# Fitting a minibinder to a PadR family regulator

A tryptophan near the start of a helix, offering both a broad aromatic face and a backbone hydrogen-bonding group, marks this site on a PadR family transcriptional regulator. The binder is a helical miniprotein of 64 residues.

Target sequence: MSGCATPLDNRQERPVPFWRTPRGGQVTKSRTDLLQGTLDLLVLKTLSTGARHGWGISQRIHQMSKDVLQVNQGSLYPALHRLEQQGWIRARWGKSENNRQAKYYELTPRGRRQLDEEIENWVRLSTAVAGIVEV

Starting binder: QKRPFTRRQLLALKMAADYYMDAIFRAMDEDEDDEDDPAGQATIAELRDMDERLAELIEEAEDD

Computed backbone of the complex, before any changes:
């Protein structure tokens, strides 16, 4: 169930966590809605340590979650497109360790700032949810 | 009477190409590397060219 509308190219909305419905209102600083994307957050996080090609992003998520999270390849590329449209990642061509061409993605400076905010919001949300479900 | 692709269609094609390109890369990276798999490399080169052209078409569609 991920499918929140992404902001149009006129962004720039104030810094709203991307897992929220981007409704704009500053007074709606609600942090309770999830965007489409736990996947979008995870993708940004994997890129915080360097550029990666698409397969490398999904492998890193599997590795970091000890295989608890499975990245659907049909979901990955729409997520990359959304993040690119937001200006949070960009693509470039490069070579893998095996000297093969691949398309790599990397955070932009704006994407790095967005990631930091989204991590803070996620920690707050996940702590609240955990408190509810443990009781 | 050929209709140009819409911007939405061009974006869908670009995502499909990215997906397929990554699937080819994954297949080359996982199995035994027969001679560096020149067919897969050639396909990646074609998909890269297509990706760049799709990006241009998407920009033109938005400006027009």
């Amino acid at each position: 169930m991920s499918g929140c509308a992404t902001p149009l190219d006129n962004r720039q909305e104030r810094p709203v966590p991307f897992w929220r419905t981007p409704r704009g209102g500053q007074v709606t600083k609600s942090r309770t809605d999830l965007l489409q994307g736990t996947l979008d957050l995870l993708v940004l996080k994997t890129l915080s340590t360097g550029a990666r090609h698409g397969w490398g992003i999904s492998q890193r998520i599997h590795q970091m979650s000890k295989d608890v999270l499975q990245v659907n390849q049909g979901s990955l590329y729409p997520a990359l497109h959304r993040l690119e449209q937001q200006g949070w990642i960009r693509a470039r061509w490069g070579k893998s360790e095996n000297n093969r061409q691949a398309k790599y993605y990397e955070l932009t400076p704006r994407g790095r700032r967005q990631l930091d905010e989204e991590i803070e919001n996620w920690v707050r949300l996940s702590t609240a949810v955990a408190g509810i479900v443990e009781v | 009477q050929k209709r140009p692709f819409t911007r939405r269609q061009l974006l869908a094609l670009k995502m499909a190409a990215d997906y397929y390109m990554d699937a080819i890369f994954r297949a080359m990276d996982e199995d035994e590397d027969d001679e560096d798999d020149p067919a897969g490399q050639a396909t990646i080169a074609e998909l890269r060219d297509m990706d760049e052209r799709l990006a241009e078409l998407i920009e033109e569609a938005e400006d027009d």

All structures and outcomes here are computed predictions; no affinity has been measured. Each round edits the incumbent, the best binder so far, and edits carry forward only when the variant replaces it.

## Helix 1 and the binder's tail

Round 1. Binder D22 lies against target G54, W55 and Y77, hydrogen bonding to Y77 and the W55 backbone. What does D22M do?

Prediction: The edit is expected to reduce affinity, and no reliable pose emerges. Methionine probably cannot replace the carboxylate's hydrogen bonds.

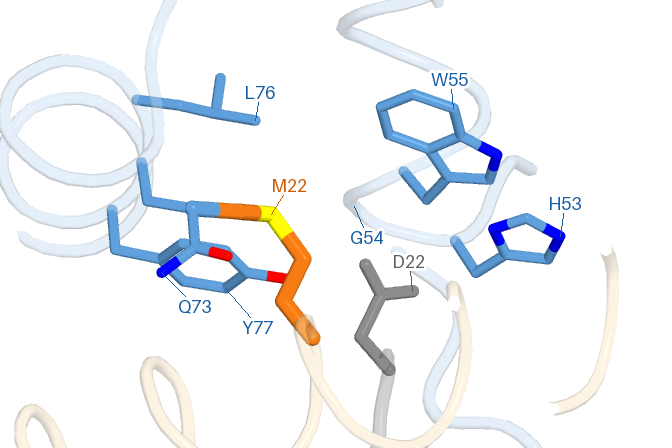
D22M, with the old side chain gray, the new one orange, and target residues including G54, W55 and Y77 blue. Each close-up shows one of several predicted models, with close polar atoms joined by dashes; the text goes by what most predictions agree on, which may be fewer bonds.

Round 2. Binder E62, in the tail, has no lasting contact with the target. Does reversing its charge with E62R matter?

Prediction: The variant ranks about level with the incumbent, which stays. Arginine finds no steady partner either.

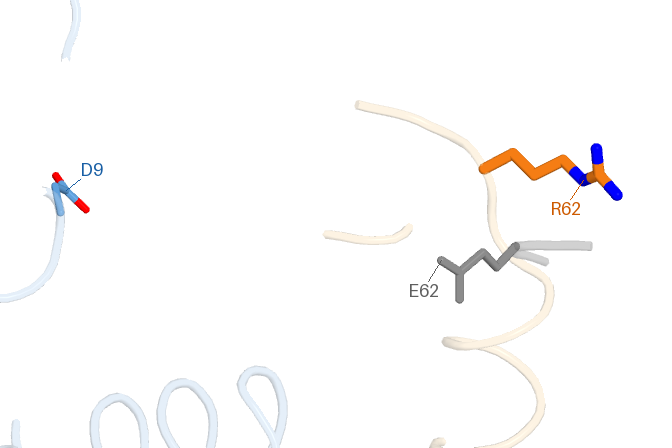
E62R, shown with target D9.

Round 3. On helix 1, binder M15 touches target P78 and H81, binder Y19 meets target Q73 and Y77, and binder F25 rests among target H53, S96, R100 and A102. How does M15F/Y19S/F25I fare?

Prediction: Expected affinity is essentially unchanged, and the edits are dropped. F15 adds target Y77, S19 keeps only Y77, and I25 keeps only A102, while binder E35 gains a backbone hydrogen bond with target R100. Gains may offset losses, but no edit is isolated.

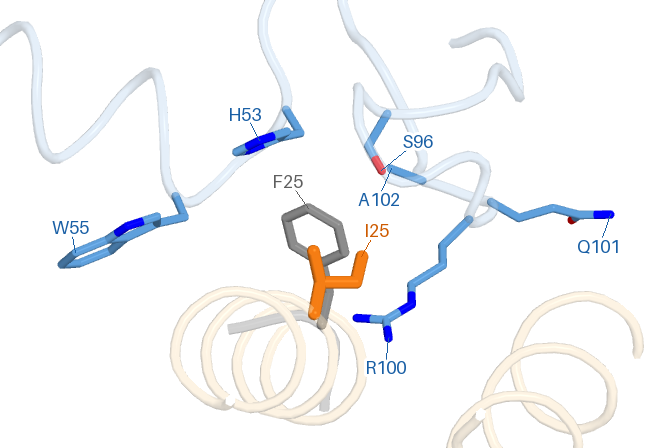
F25I, with target H53, S96, R100 and A102.

Round 4. Binder F25 is thus still nestled against target H53, S96, R100 and A102. What follows from F25H?

Prediction: Histidine ranks lower, with no dependable binding arrangement. Since isoleucine is tolerated, at least alongside other edits, hydrophobic character may matter more here than an aromatic ring.

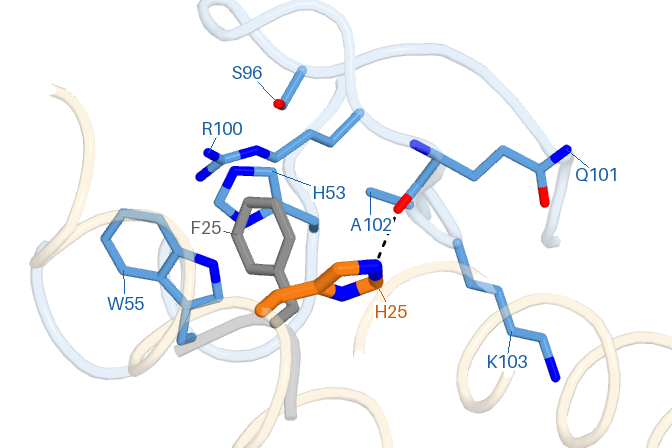
F25H, with target H53, S96, R100 and A102.

Round 5. Binder D22 hydrogen bonds to target Y77 and the W55 backbone. What happens when D22T puts a hydroxyl there?

Prediction: Threonine is predicted to destabilize the complex, leaving its geometry uncertain. Together with methionine, it suggests that the site favors aspartate's charge and shape, which suit a backbone amide near the start of a helix.

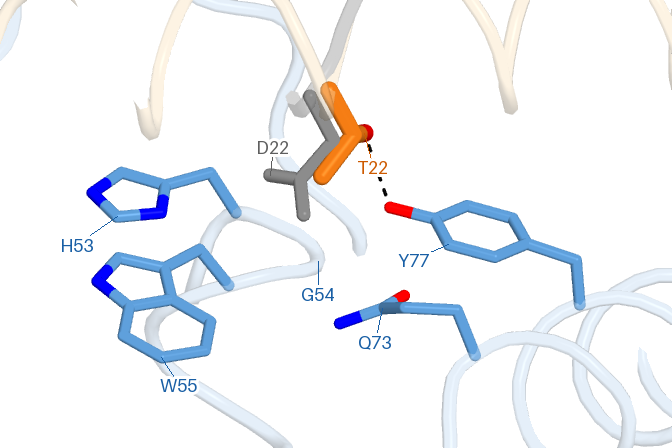
D22T, with target G54, W55 and Y77.

## Around the target's strands, and the binder's tail

Round 6. Binder R48, on helix 2, leans on target W93 and hydrogen bonds to target Q101. How does R48L compare?

Prediction: It underperforms in silico and cannot be placed with confidence. Leucine is shorter and has no charge or side-chain hydrogen-bond donor, so a long, basic residue may suit this tryptophan's surroundings better.

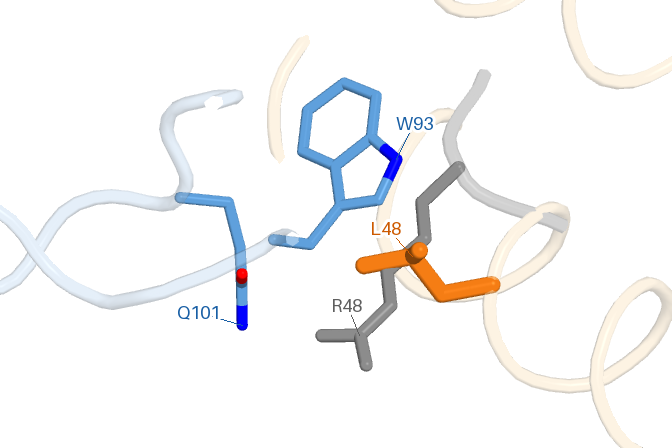
R48L, with target W93 and Q101.

Round 7. Binder M28 touches target R100 and shares a backbone hydrogen bond with it. What does M28E change?

Prediction: The ranking hardly moves, and methionine stays. Glutamate keeps the same contacts without forming a salt bridge, suggesting that they depend little on the side chain's charge.

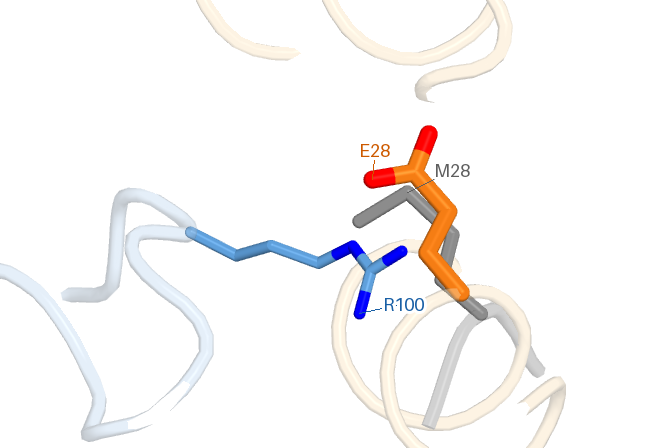
M28E, beside target R100.

Round 8. Binder Q41, on helix 2, only grazes target R100. What is the effect of Q41H?

Prediction: Reduced affinity is expected, and the binder has no well-defined placement. So faint an original contact does not explain the result.

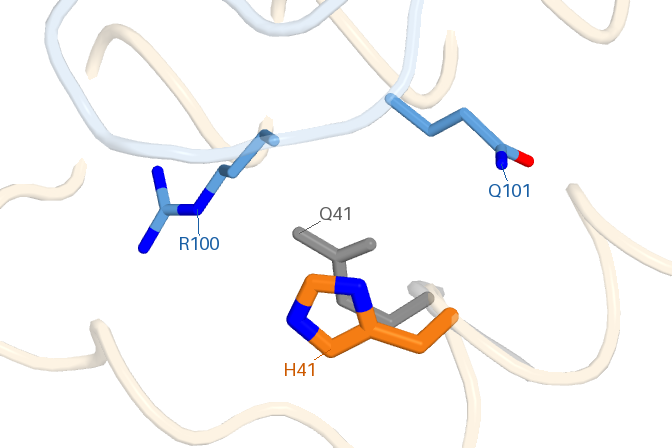
Q41H, with target R100 and Q101.

Round 9. Binder E62 still lacks a steady partner on the target. What comes of shortening it with E62D?

Prediction: Modelled stability is about the same, so the incumbent remains. Aspartate, like arginine before it, makes no persistent contact.

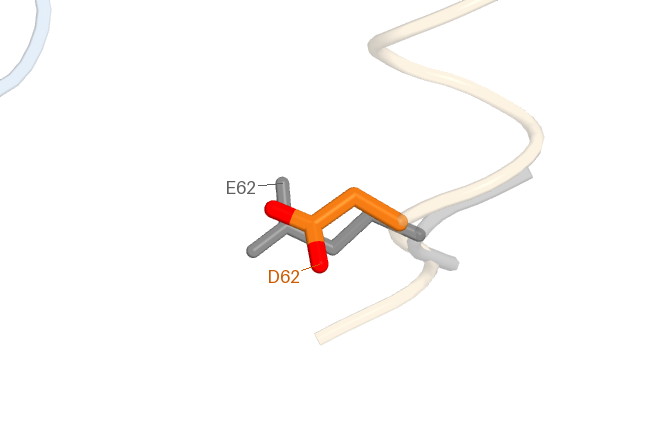
E62D, with the old binder laid onto the new pose and no target residue close enough to draw.

Round 10. Binder D29, late in helix 1, hydrogen bonds to N98 in a target loop. What does the extra methylene of D29E do?

Prediction: It is expected to enhance affinity greatly, and the variant becomes the incumbent. E29 retains the bond to target N98, packs against N98 and W55, hydrogen bonds to S96 and forms a salt bridge with R100. Elsewhere, binder E30 now touches target W55, and binder E35 gains a backbone hydrogen bond with target R100. The longer side chain probably brings the same charge within reach of more partners.

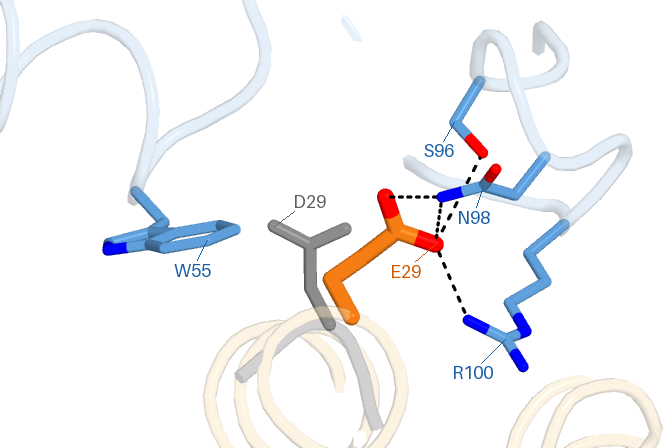
D29E, with target W55, S96, N98 and R100.

## The surface spanning target H81, W93 and K103

Round 11. Binder R48 contacts target W93 and Q101, while binder D51 touches W93 and forms a salt bridge with target K103. Binder D63 has no regular partner. How does R48K/D51S/D63E rank?

Prediction: Far lower, and without a trustworthy pose. Losing the salt bridge is a plausible cause, though this round cannot separate the edits.

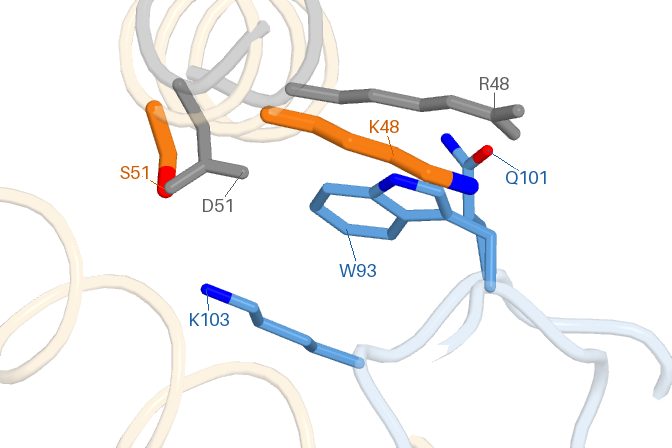
R48K and D51S laid onto the earlier design's pose, with target W93, Q101 and K103.

Round 12. Binder K14 sits near the like charge of target K103. Binder M21 and R48 both touch target W93, and R48 also bonds to target Q101. What does K14Y/M21A/R48K bring?

Prediction: The combination outperforms the incumbent in silico and replaces it. Y14 lies against target H81 and hydrogen bonds to E84 and K103. A21 and K48 still touch target W93, although the Q101 contact is lost. Binder D51 gains a hydrogen bond to W93, and binder E29 loses its bond to target S96. Trading repulsion for hydrogen bonds at position 14 may help, but the credit belongs to the set.

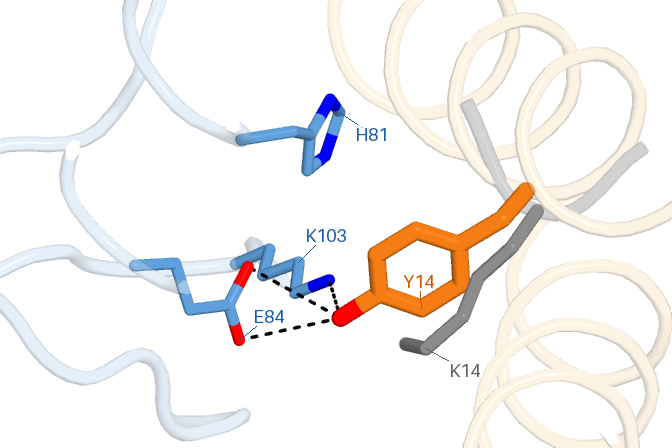
K14Y, with target H81, E84 and K103.

Round 13. Binder M15 now covers target Y77, P78 and H81, binder D51 engages target W93 and K103, and binder D63 remains free. What is expected of M15D/D51S/D63E?

Prediction: The edits are predicted to destabilize the complex severely, and no convincing pose remains. A hydrophobic side chain and a salt bridge disappear together, so either loss could be responsible.

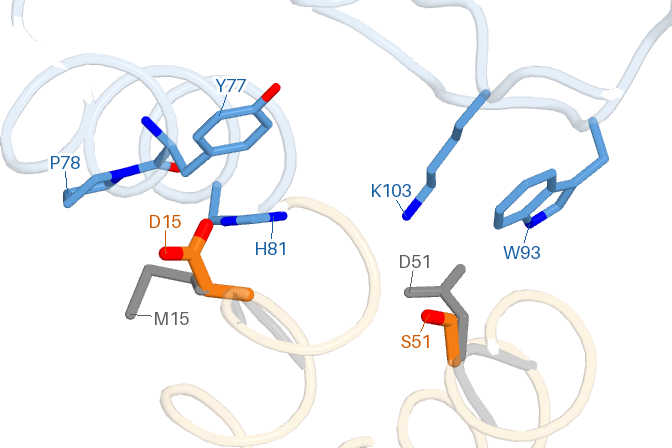
M15D and D51S laid onto the earlier design's pose, with target Y77, P78, H81, W93 and K103.

Round 14. Binder M15 rests on the rings of target Y77, P78 and H81. What does M15D do alone?

Prediction: This variant ranks lower. D15 keeps target Y77 and P78 but loses H81, and binder A21 parts from target W93. A short, charged side chain probably covers these rings poorly and is costly to remove from water.

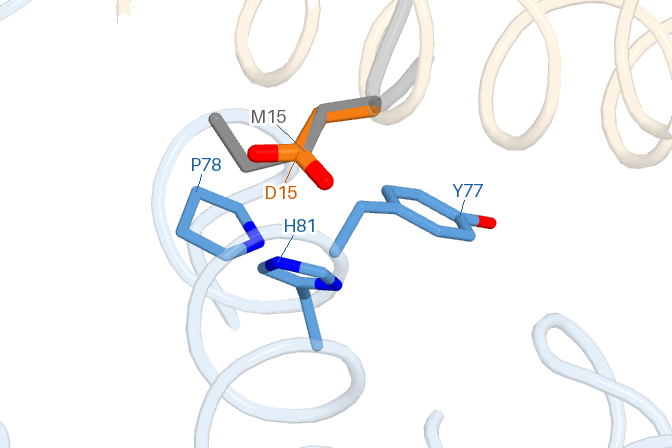
M15D, with the old binder laid onto the new pose, beside target Y77, P78 and H81.

Round 15. Binder D51 packs against and hydrogen bonds to target W93 while pairing with the charge of K103. What about D51S alone?

Prediction: Serine is expected to reduce affinity sharply. It still touches target W93 and hydrogen bonds to K103, but the salt bridge and the W93 hydrogen bond vanish, and the binder shifts. The carboxylate appears to anchor helix 2, and its loss could account for much of rounds 11 and 13.

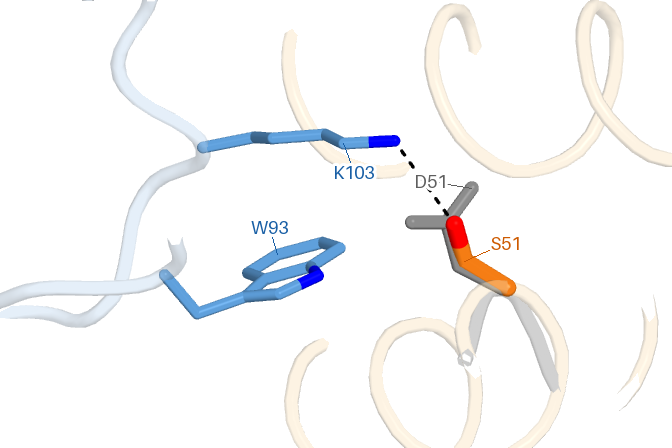
D51S, with the old binder laid onto the new pose, beside target W93 and K103.

Round 16. Binder M15 contacts target Y77, P78 and H81, binder E30 touches target W55, and binder D51 holds target W93 and K103. How does M15Q/E30I/D51P perform?

Prediction: It underperforms by a wide margin in silico, with its placement unresolved. Proline removes the carboxylate and may distort helix 2, though the other edits could also contribute.

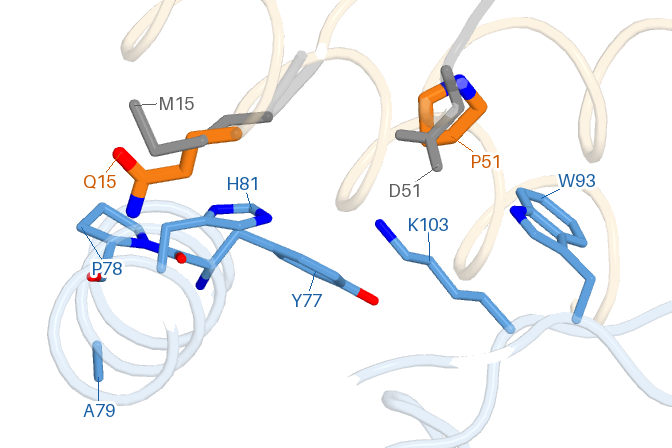
M15Q and D51P laid onto the earlier design's pose, with target Y77, P78, H81, W93 and K103.

## Helix 1 and its loop around target W55

Round 17. Binder L11 brushes target Q85, binder D22 bonds to target Y77 and the W55 backbone, and binder D34, in the loop, forms a salt bridge with target R100. What results from L11F/D22E/D34L?

Prediction: The variant ranks far below the incumbent. F11 packs against target Q85, E22 trades its hydrogen bond with target Y77 for one with H53, and L34 has no steady contact. Binder Y14 gains packing with target E84, and binder E29 and E35 add contacts with target R100. However, binder A21 and F25 lose target W93 and W55 respectively, and binder M28 loses its backbone bond with R100. The longer acid or the missing D34 salt bridge may be to blame, but neither is isolated.

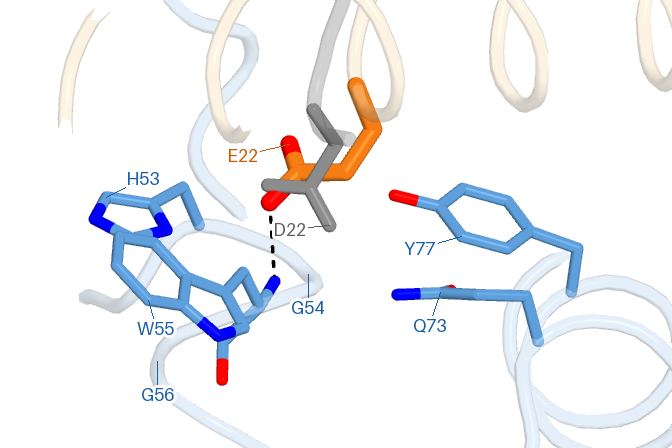
D22E, with target H53, G54, W55 and Y77.

Round 18. Binder E30 lies against target W55 near the end of helix 1. What does E30V do?

Prediction: Valine is predicted to destabilize the complex strongly, and no reliable pose is found. Its short, branched side chain may reach the tryptophan poorly or weaken the helix, although the contact alone hardly explains so large a drop.

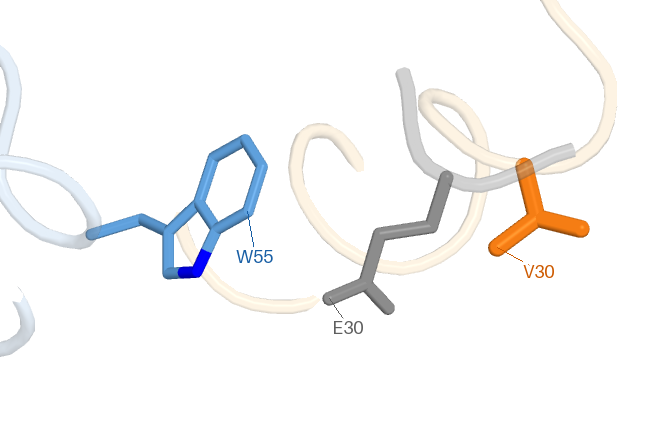
E30V laid onto the earlier design's pose, with target W55.

## What the target favors

The best design overall is the incumbent from round 12, which carries K14Y/M21A/D29E/R48K and ranks far higher than the start.

Final binder: QKRPFTRRQLLALYMAADYYADAIFRAMEEDEDDEDDPAGQATIAELKDMDERLAELIEEAEDD

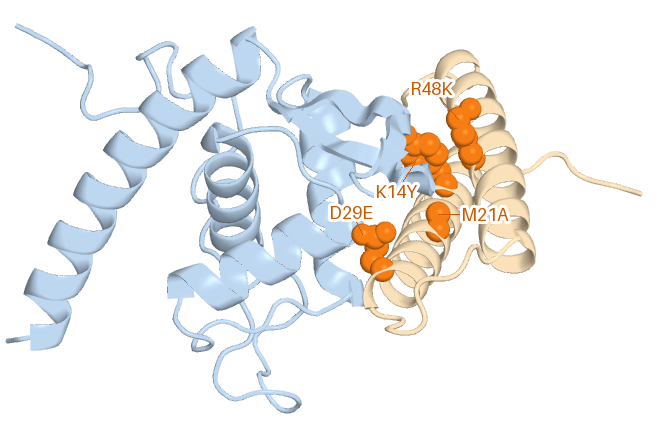
The final complex, with the target pale blue, the binder pale orange and side chains that differ from the start as orange spheres.

The predictions favor precisely placed acids on the binder. Aspartate at 22 meets target Y77 and the W55 backbone, glutamate at 29 reaches target N98 and R100, and aspartate at 51 joins target W93 and K103. Binder D18 and D34 also form modelled salt bridges, to target K103 and R100 respectively, though neither is edited alone.

Around these acids, the predictions favor hydrophobic side chains at binder positions 15 and 25, glutamate at 30 and a long, basic residue at 48. Tyrosine at 14 and alanine at 21 are supported only as part of a combination. They disfavor removing the charge at 22 or 51, and placing aspartate at 15, histidine at 25 or 41, valine at 30 or leucine at 48. The edits tried at 28 and 62 make little predicted difference.